Tuning a minibinder for an ArsR/SmtB family transcription factor

The target is a metalloregulator of the ArsR/SmtB family from Cyanophyceae: MEIVFNPGELETLASRFKILAEPTRLQILAALCNQEHSVQEICDCTGLLQGNVSKHLRLMKAAGVVACRRQGVWRYYRVIDLDLLALCARTRNASNASCE

The starting design is a 94-residue minibinder: DKKKIKKEIKELIKELKKLAKKIKNPFFKEVLEYIIKIFENFSSGDPALTEAVVDALEGMKEYFEKNGDNVPIEALDILVKKLKKLIEKIKKEQ

Structure prediction before any mutation:
């Protein structure tokens, strides 16, 4: 029996892969896997420039991969896509060297 | 035909799994495993899905080239080329 996906499911999967196809967004996602972070904290963790990080976070938010909350003047981003959250949880289980 | 394409996809999935075992970065290993799982679960022969997989693999290759990670880039490049040829076969069958 073959699994058949409706068009909305395929569109969602394609959109998710589009986010994963960019090396910068992969780095940002890796930084957000365990906890939310501000833009500055992501920049500090990844070495990426703030304008670049902000641009990609807006794209990831528009795609439904991350959400933003405000605390005072700071904006914090977290992963909300369920498949990507499950991926993040598995990251720790797939490595013998989890200090990276 | 569709049966031949499905066989090629199964062969490529086996090669992708071998590559995933060689990736030491746990995040990128899980990204590749996620791609493989989706590819296994969808109906074989969707060109749009196969193109998205190629794009994701090329993004990973670009990252590894820039950062000098210990990843078999040659094996990844070969698999990307095979997938691109598969996309052409899928489009001709449709």
């Amino acid at each position: 029996m073959e699994i058949v996906f409706n068009p909305g499911e395929l569109e969602t999967l394609a959109s998710r892969f589009k986010i994963l196809a960019e090396p910068t967004r992969l780095q940002i996602l890796a930084a957000l896997c365990n906890q939310e972070h501000s833009v500055q904290e992501i920049c500090d963790c990844t070495g990426l420039l703030q304008g670049n990080v902000s641009k990609h976070l807006r794209l990831m938010k528009a795609a439904g991969v991350v959400a933003c909350r405000r605390q005072g003047v700071w904006r914090y981003y977290r992963v909300i896509d369920l498949d990507l959250l499950a991926l993040c949880a598995r990251t720790r289980n797939a490595s013998n060297a989890s200090c990276e | 035909d569709k049966k031949k394409i499905k066989k090629e996809i199964k062969e490529l999935i086996k090669e992708l799994k071998k590559l995933a075992k060689k990736i030491k970065n746990p995040f990128f290993k899980e990204v590749l495993e996620y791609i493989i799982k989706i590819f296994e679960n969808f109906s074989s022969g969707d060109p749009a899905l196969t193109e998205a997989v190629v794009d994701a693999l090329e993004g990973m290759k670009e990252y590894f080239e820039k950062n000098g990670d210990n990843v078999p880039i040659e094996a990844l490049d070969i698999l990307v080329k095979k997938l691109k040829k598969l996309i052409e076969k899928i489009k001709k069958e449709q």

The site is largely helical and hydrophobic. It includes the target's L10, L13, F17, L26 and L87, with charged R16, D83 and R90 alongside, and the binder meets it with its second and third helices. All structures and outcomes here come from a structural model, so the effects are plausible predictions that nobody has measured.

The first design makes two changes, E30→L and E62→T. The binder's E30 lies against the target's L87 and forms a salt bridge with R90, while its E62 rests on the target's P23. Predicted binding is sharply reduced, and the model cannot place the binder with confidence. Leucine cannot pair with arginine, a likely cost, though the threonine may contribute.

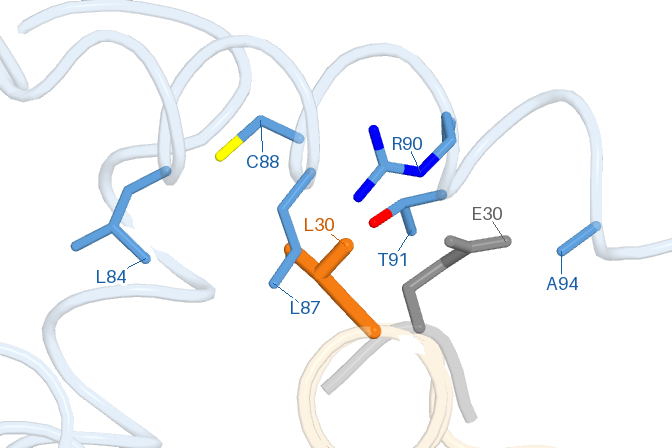
E30→L laid onto the earlier pose near the target's L87, R90 and T91, with the old side chain in gray, the new one in orange and target residues in blue. These views use one predicted model apiece and draw its polar contacts as dashes; a bond that most other predictions lack is treated as absent in the text.

P26→W replaces a proline in the binder's second helix that touches the target's S95. This change alone is predicted to destabilize the complex severely, leaving no reliable pose. The bulky indole may not fit here, or it may disturb the start of the helix.

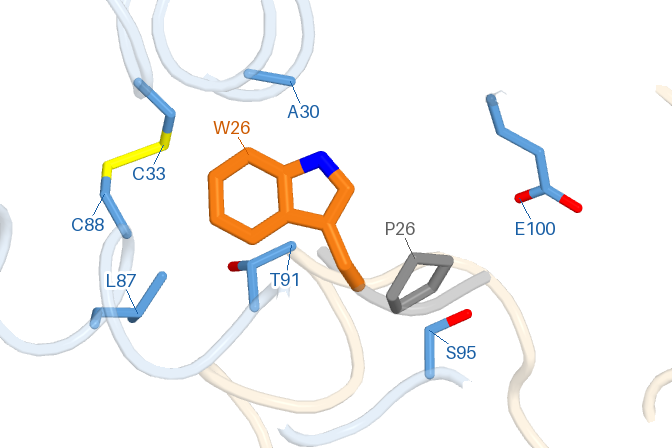
P26→W laid onto the earlier pose near the target's T91 and S95.

Next, K6→E alters a binder residue with no steady target contact, and E30→K reverses the charge paired with the target's R90. The modelled interface deteriorates badly and the binder's position becomes uncertain. Repulsion between the new lysine and R90 is the likelier cause.

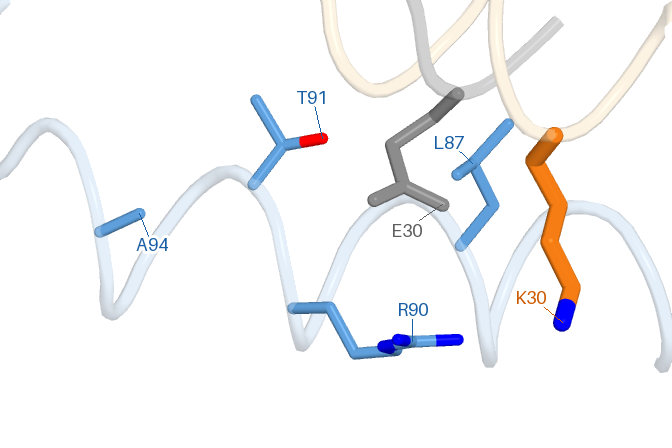
E30→K beside the target's L87 and R90.

D46→K changes a binder loop residue that grazes the target's L10, and E62→D shortens the side chain on the target's P23. Predicted binding falls steeply, with no dependable pose. Such light contacts do little to explain so large a loss.

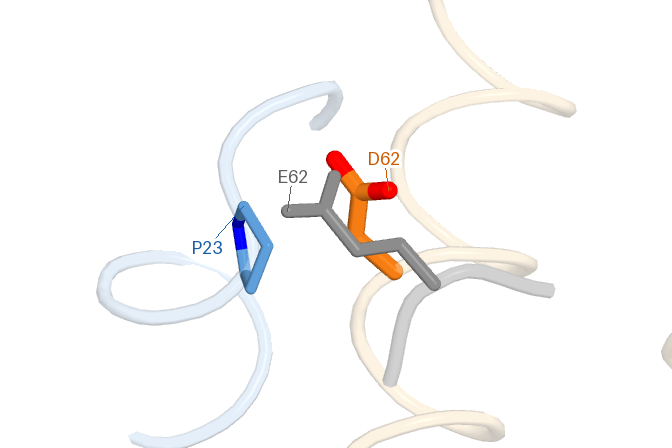
E62→D beside the target's P23.

F27→V comes with E30→Q. The binder's F27 nestles among the target's L26, L29, A30, C33 and L87, and its E30 holds the salt bridge to R90. The pair is predicted to destabilize the complex greatly, and no clear pose emerges. Valine probably underfills the ring's space and glutamine lacks the charge, so either could be responsible.

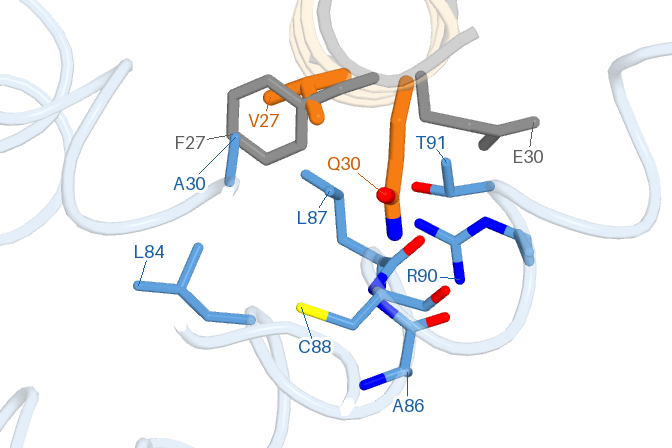
F27→V and E30→Q laid onto the earlier pose near the target's A30, L87 and R90.

F27→Y adds a hydroxyl to that same ring, while K29→A trims a binder lysine with no lasting target contact. The modelled interface deteriorates so far that the pose is uncertain. The nonpolar patch around the target's L29 and C33 may have neither room nor a partner for a hydroxyl, although the alanine cannot be ruled out.

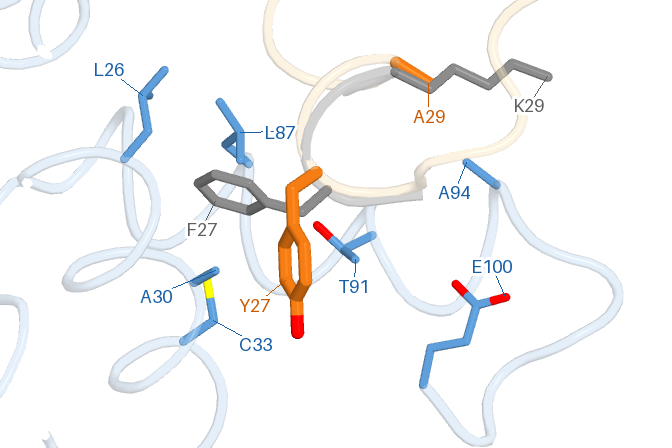
F27→Y and K29→A laid onto the earlier pose near the target's L26, A30, C33 and L87.

V31→I slightly enlarges a binder residue that sits against the target's L26 and L87. Predicted binding is essentially unchanged, and the starting design remains the best so far. Isoleucine keeps L87 but gives up L26, and the binder's Y34 loses touch with L87. The extra carbon seems to be tolerated without adding anything.

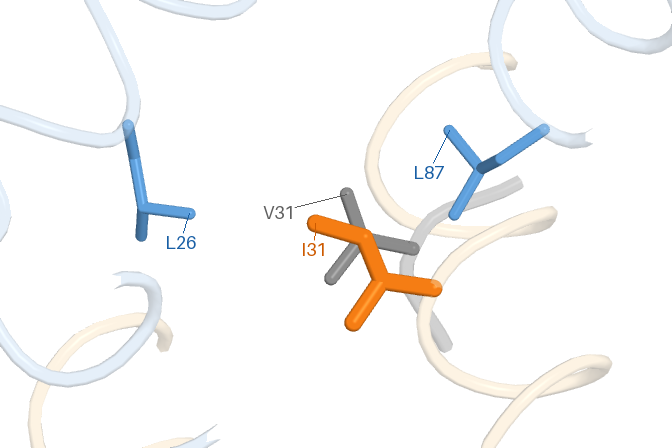
V31→I with the target's L26 and L87.

E30→W and I35→Y put aromatic rings in place of the binder's glutamate at the target's R90 and its isoleucine on the target's F17. Predicted binding is greatly reduced, and the model settles on no firm arrangement. The salt bridge is no longer possible, and the rings may also crowd the interface.

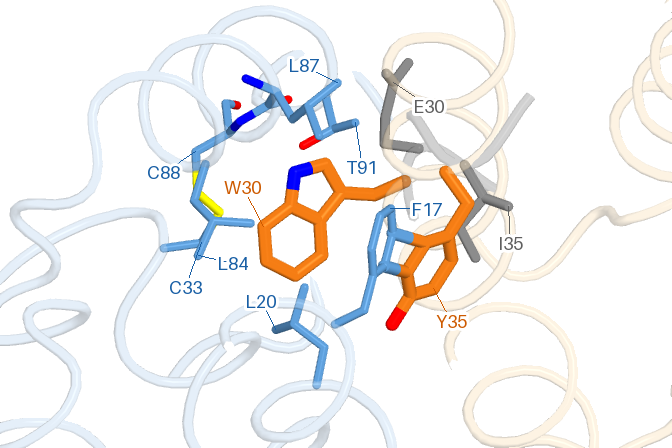
E30→W and I35→Y near the target's F17, L20 and L87.

The next design combines Y34→H and F42→L. The binder's Y34 hydrogen bonds to the target's R16 and D83 and leans on F17 and L87, while its F42 covers the target's F5, L10 and L13. These changes are predicted to destabilize the complex heavily, and the pose is unresolved. Both side chains shrink, and histidine probably cannot reach the partners of the tyrosine hydroxyl.

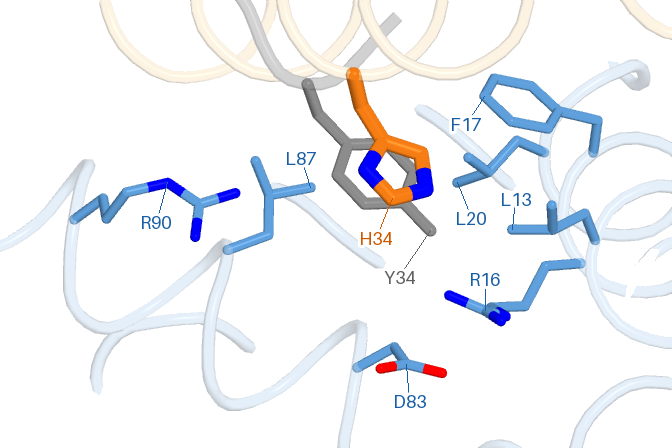
Y34→H among the target's R16, F17, D83 and L87.

K37→E reverses a binder charge with no steady target contact, and I38→V trims a residue lying on the target's L13 and F17. The modelled interface improves, making this the best design so far, and both changes carry forward. Valine keeps the same partners and glutamate makes no lasting contact, so the contacts do not explain the gain. An easier fit or a more favorable charge near the target's arginines could be at work.

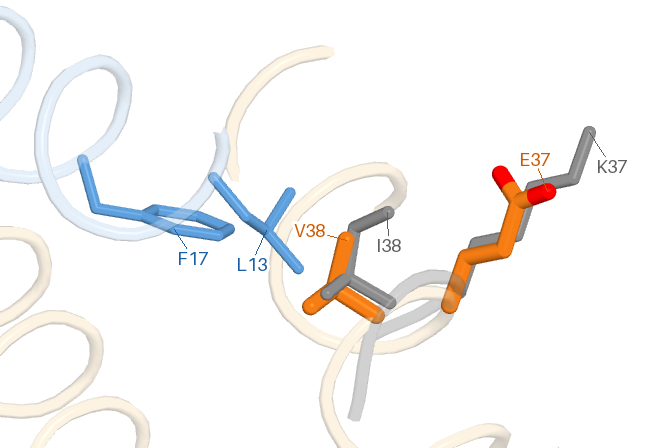
I38→V and K37→E, with the target's L13 and F17.

A52→L enlarges an alanine in the binder's third helix that now touches the target's A14. The change is predicted to stabilize the complex and is kept. Leucine reaches both A14 and F17, probably filling space that a methyl group left open. Nearby, the binder's A56 meets the target's F17 as its L49 lets go, and its Y63 picks up the target's P23.

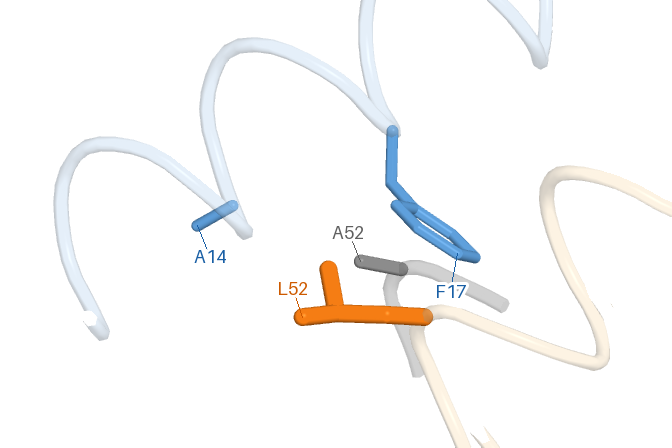
A52→L against the target's A14 and F17.

Along the same helix come A56→V and G59→A. The binder's A56 touches the target's F17, and its G59 only brushes the target's L20, A21, P23 and L26. Predicted binding is improved, and both changes join the best design so far. Valine spans the target's F17, L20 and A21, and alanine settles against A21, E22 and P23, although the binder's I35 and Y63 lose F17 and P23, respectively. The added carbons likely make a closer fit, and alanine also favors a helix more than glycine does.

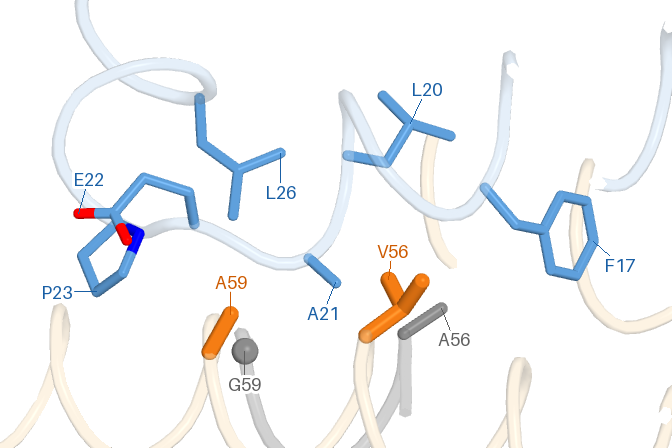
A56→V and G59→A along the target's F17, L20, A21, E22 and P23.

D1→S changes the binder's first residue, which has no steady target contact, and L49→I reshapes one that sat on the target's F17 in the starting design. The modelled interface improves, and the pair carries forward. Isoleucine rests on the target's L10, while the binder's V31 regains the target's L26 and its I35 regains F17. Better seating of both helices is a plausible reason, though the serine's share is unknown.

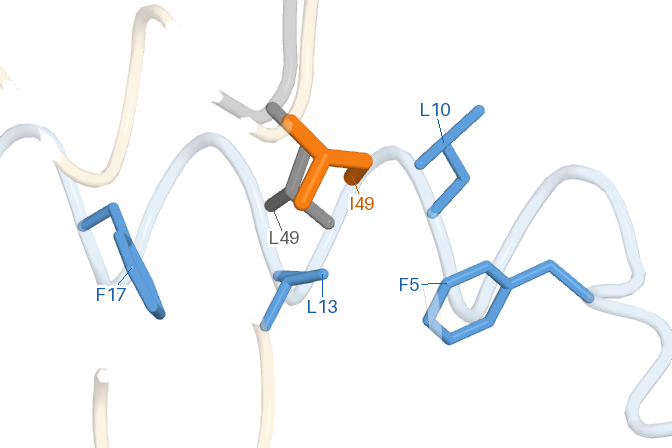
L49→I near the target's F5, L10, L13 and F17.

F42→K replaces a binder ring that now lies on the target's F5, and D55→V replaces a residue skimming the target's A21. Predicted binding is reduced, so neither is kept. Lysine still touches F5 and adds a salt bridge to the target's E9, valine presses on A21, and the binder's N41 loses the target's I3. An exposed salt bridge may be poor compensation for an aromatic ring, but the valine could also be at fault.

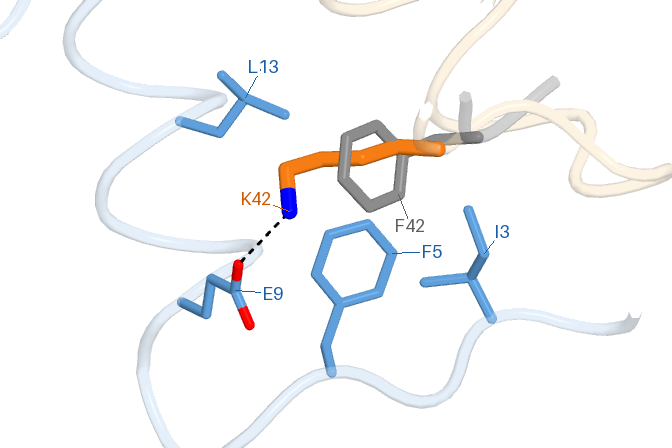
F42→K near the target's I3, F5 and E9.

Y34→K and F42→E put charges in place of the binder's tyrosine, bonded to the target's R16 and D83, and its phenylalanine on the target's F5. Together they are predicted to destabilize the complex drastically, and the binder has no convincing placement. Lysine probably cannot reproduce the tyrosine's mix of flat packing and hydrogen bonds, and glutamate may be repelled by the target's E9.

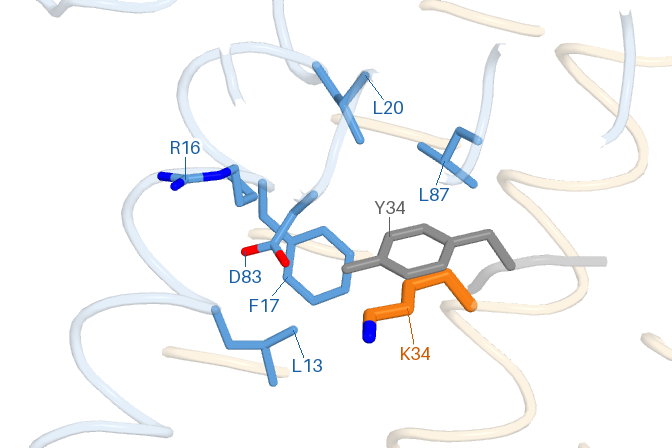
Y34→K among the target's R16, F17, L20 and D83.

P26→D changes the binder's proline, now only grazing the target's T91, A94 and S95, and N41→F changes a residue on the target's I3. Predicted binding stays about level, and neither change is adopted. Aspartate barely reaches T91, and phenylalanine trades I3 for F5. Proline thus appears dispensable, which suggests that bulk was the trouble with tryptophan.

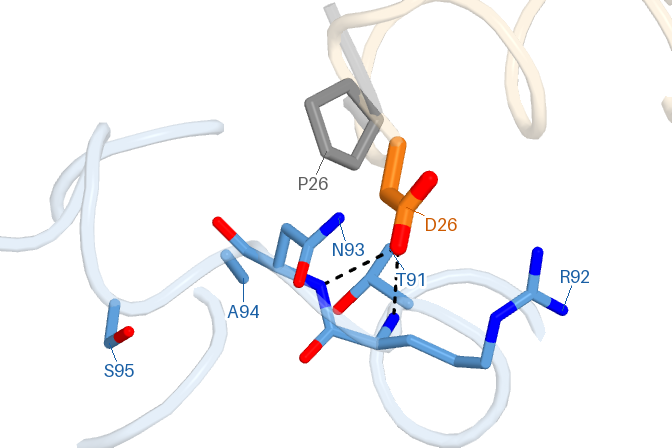
P26→D near the target's T91, A94 and S95.

E30→D shortens the binder's acid, which touches the target's L87 and T91 and pairs with R90. The modelled interface deteriorates markedly. Aspartate hydrogen bonds to the side chain and backbone of T91 but loses the salt bridge, which passes to the binder's E37. The binder's V31 also comes off the target's L26 and L87, and its Y34 exchanges the target's L20 for L13. With the charge unchanged, glutamate's reach appears to matter for holding this helix in place.

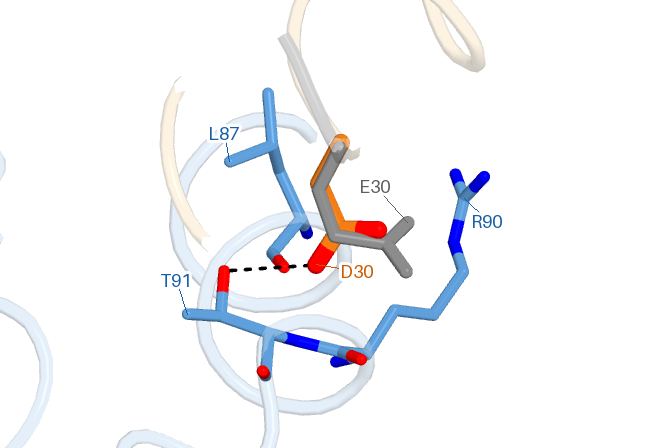
E30→D beside the target's L87, R90 and T91.

F27→R puts a charge where the binder's ring meets the target's L26, L29 and C33, and V53→P replaces a binder residue just touching the target's F17. Predicted binding drops dramatically, with no trustworthy pose. Burying arginine is costly and proline tends to break a helix, so either could account for it.

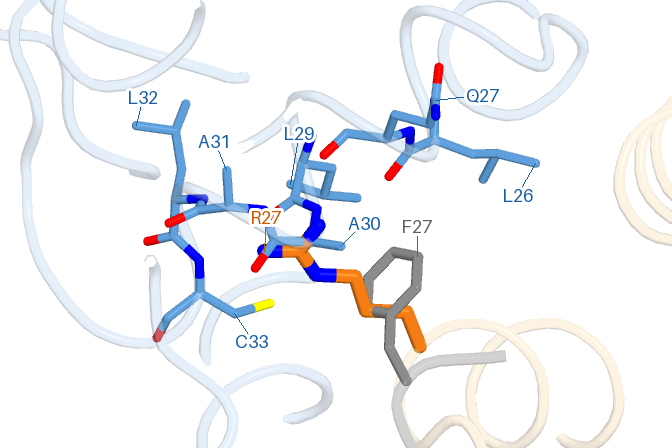
F27→R laid onto the earlier pose near the target's L26, L29, A30 and C33.

F28→Y adds a hydroxyl to the binder's ring on the target's L26, and E30→R reverses the charge facing the target's R90. The design is predicted to destabilize the complex substantially. Tyrosine stays on L26, but arginine keeps only L87. The binder's V31 loses the target's L26 and L87, and its Y34 loses the hydrogen bond to D83, while its I49 gains the target's L13, A14 and F17. As with the other replacements for E30, the lost pairing with R90 is the leading suspect.

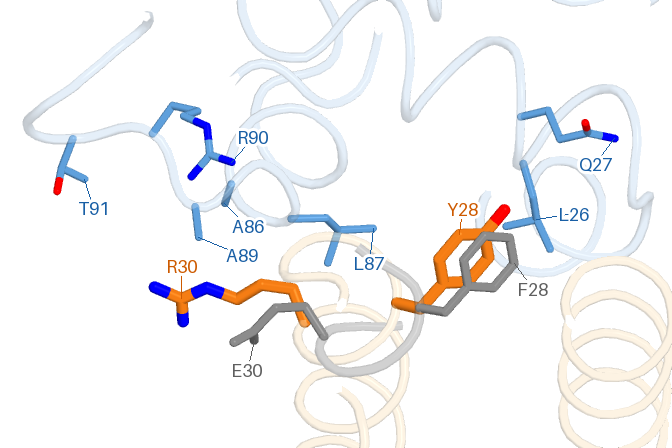
E30→R and F28→Y near the target's L26, L87 and R90.

The best design overall carries D1→S, K37→E, I38→V, L49→I, A52→L, A56→V and G59→A. Its interface is modelled with confidence, and its predicted binding is much improved over the start.

Its sequence is: SKKKIKKEIKELIKELKKLAKKIKNPFFKEVLEYIIEVFENFSSGDPAITELVVDVLEAMKEYFEKNGDNVPIEALDILVKKLKKLIEKIKKEQ

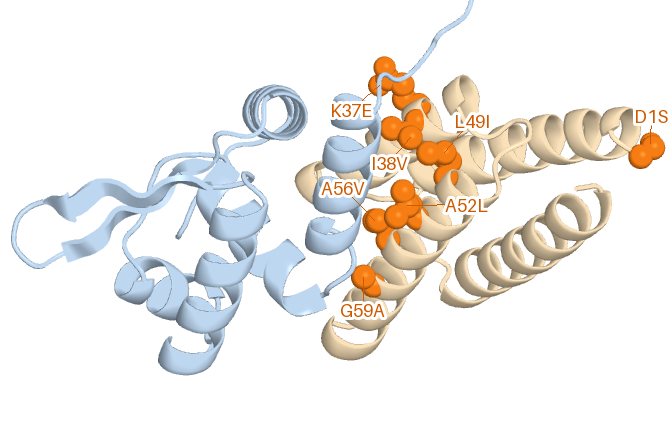
The final complex, with the target in pale blue, the binder in pale orange and the side chains that differ from the start as orange spheres.

For this target, the predictions favor a second helix with phenylalanine at binder position 27 against the target's L26, L29, A30, C33 and L87, glutamate at 30 reaching the target's R90, and tyrosine at 34 bonding to the target's R16 and D83. The evidence is most direct for the glutamate, since the two rings were only changed alongside other residues. Nonpolar side chains at binder positions 28, 31, 35 and 38 cover the target's L13, F17, L26 and L87, and phenylalanine at 42 meets its F5.

On the third helix, the predictions favor small to medium nonpolar residues along the target's surface from L10 to P23: isoleucine at binder position 49, valine at 56, alanine at 59 and leucine at 52, the only one of these shown to help by itself. The binder's E62 and Y63 finish the edge at the target's P23 and Q27. The predictions argue against a large ring at binder position 26, a shorter, neutral or positive residue at 30, and smaller or charged replacements for the rings at 27, 34 and 42, even when a replacement brings a new salt bridge.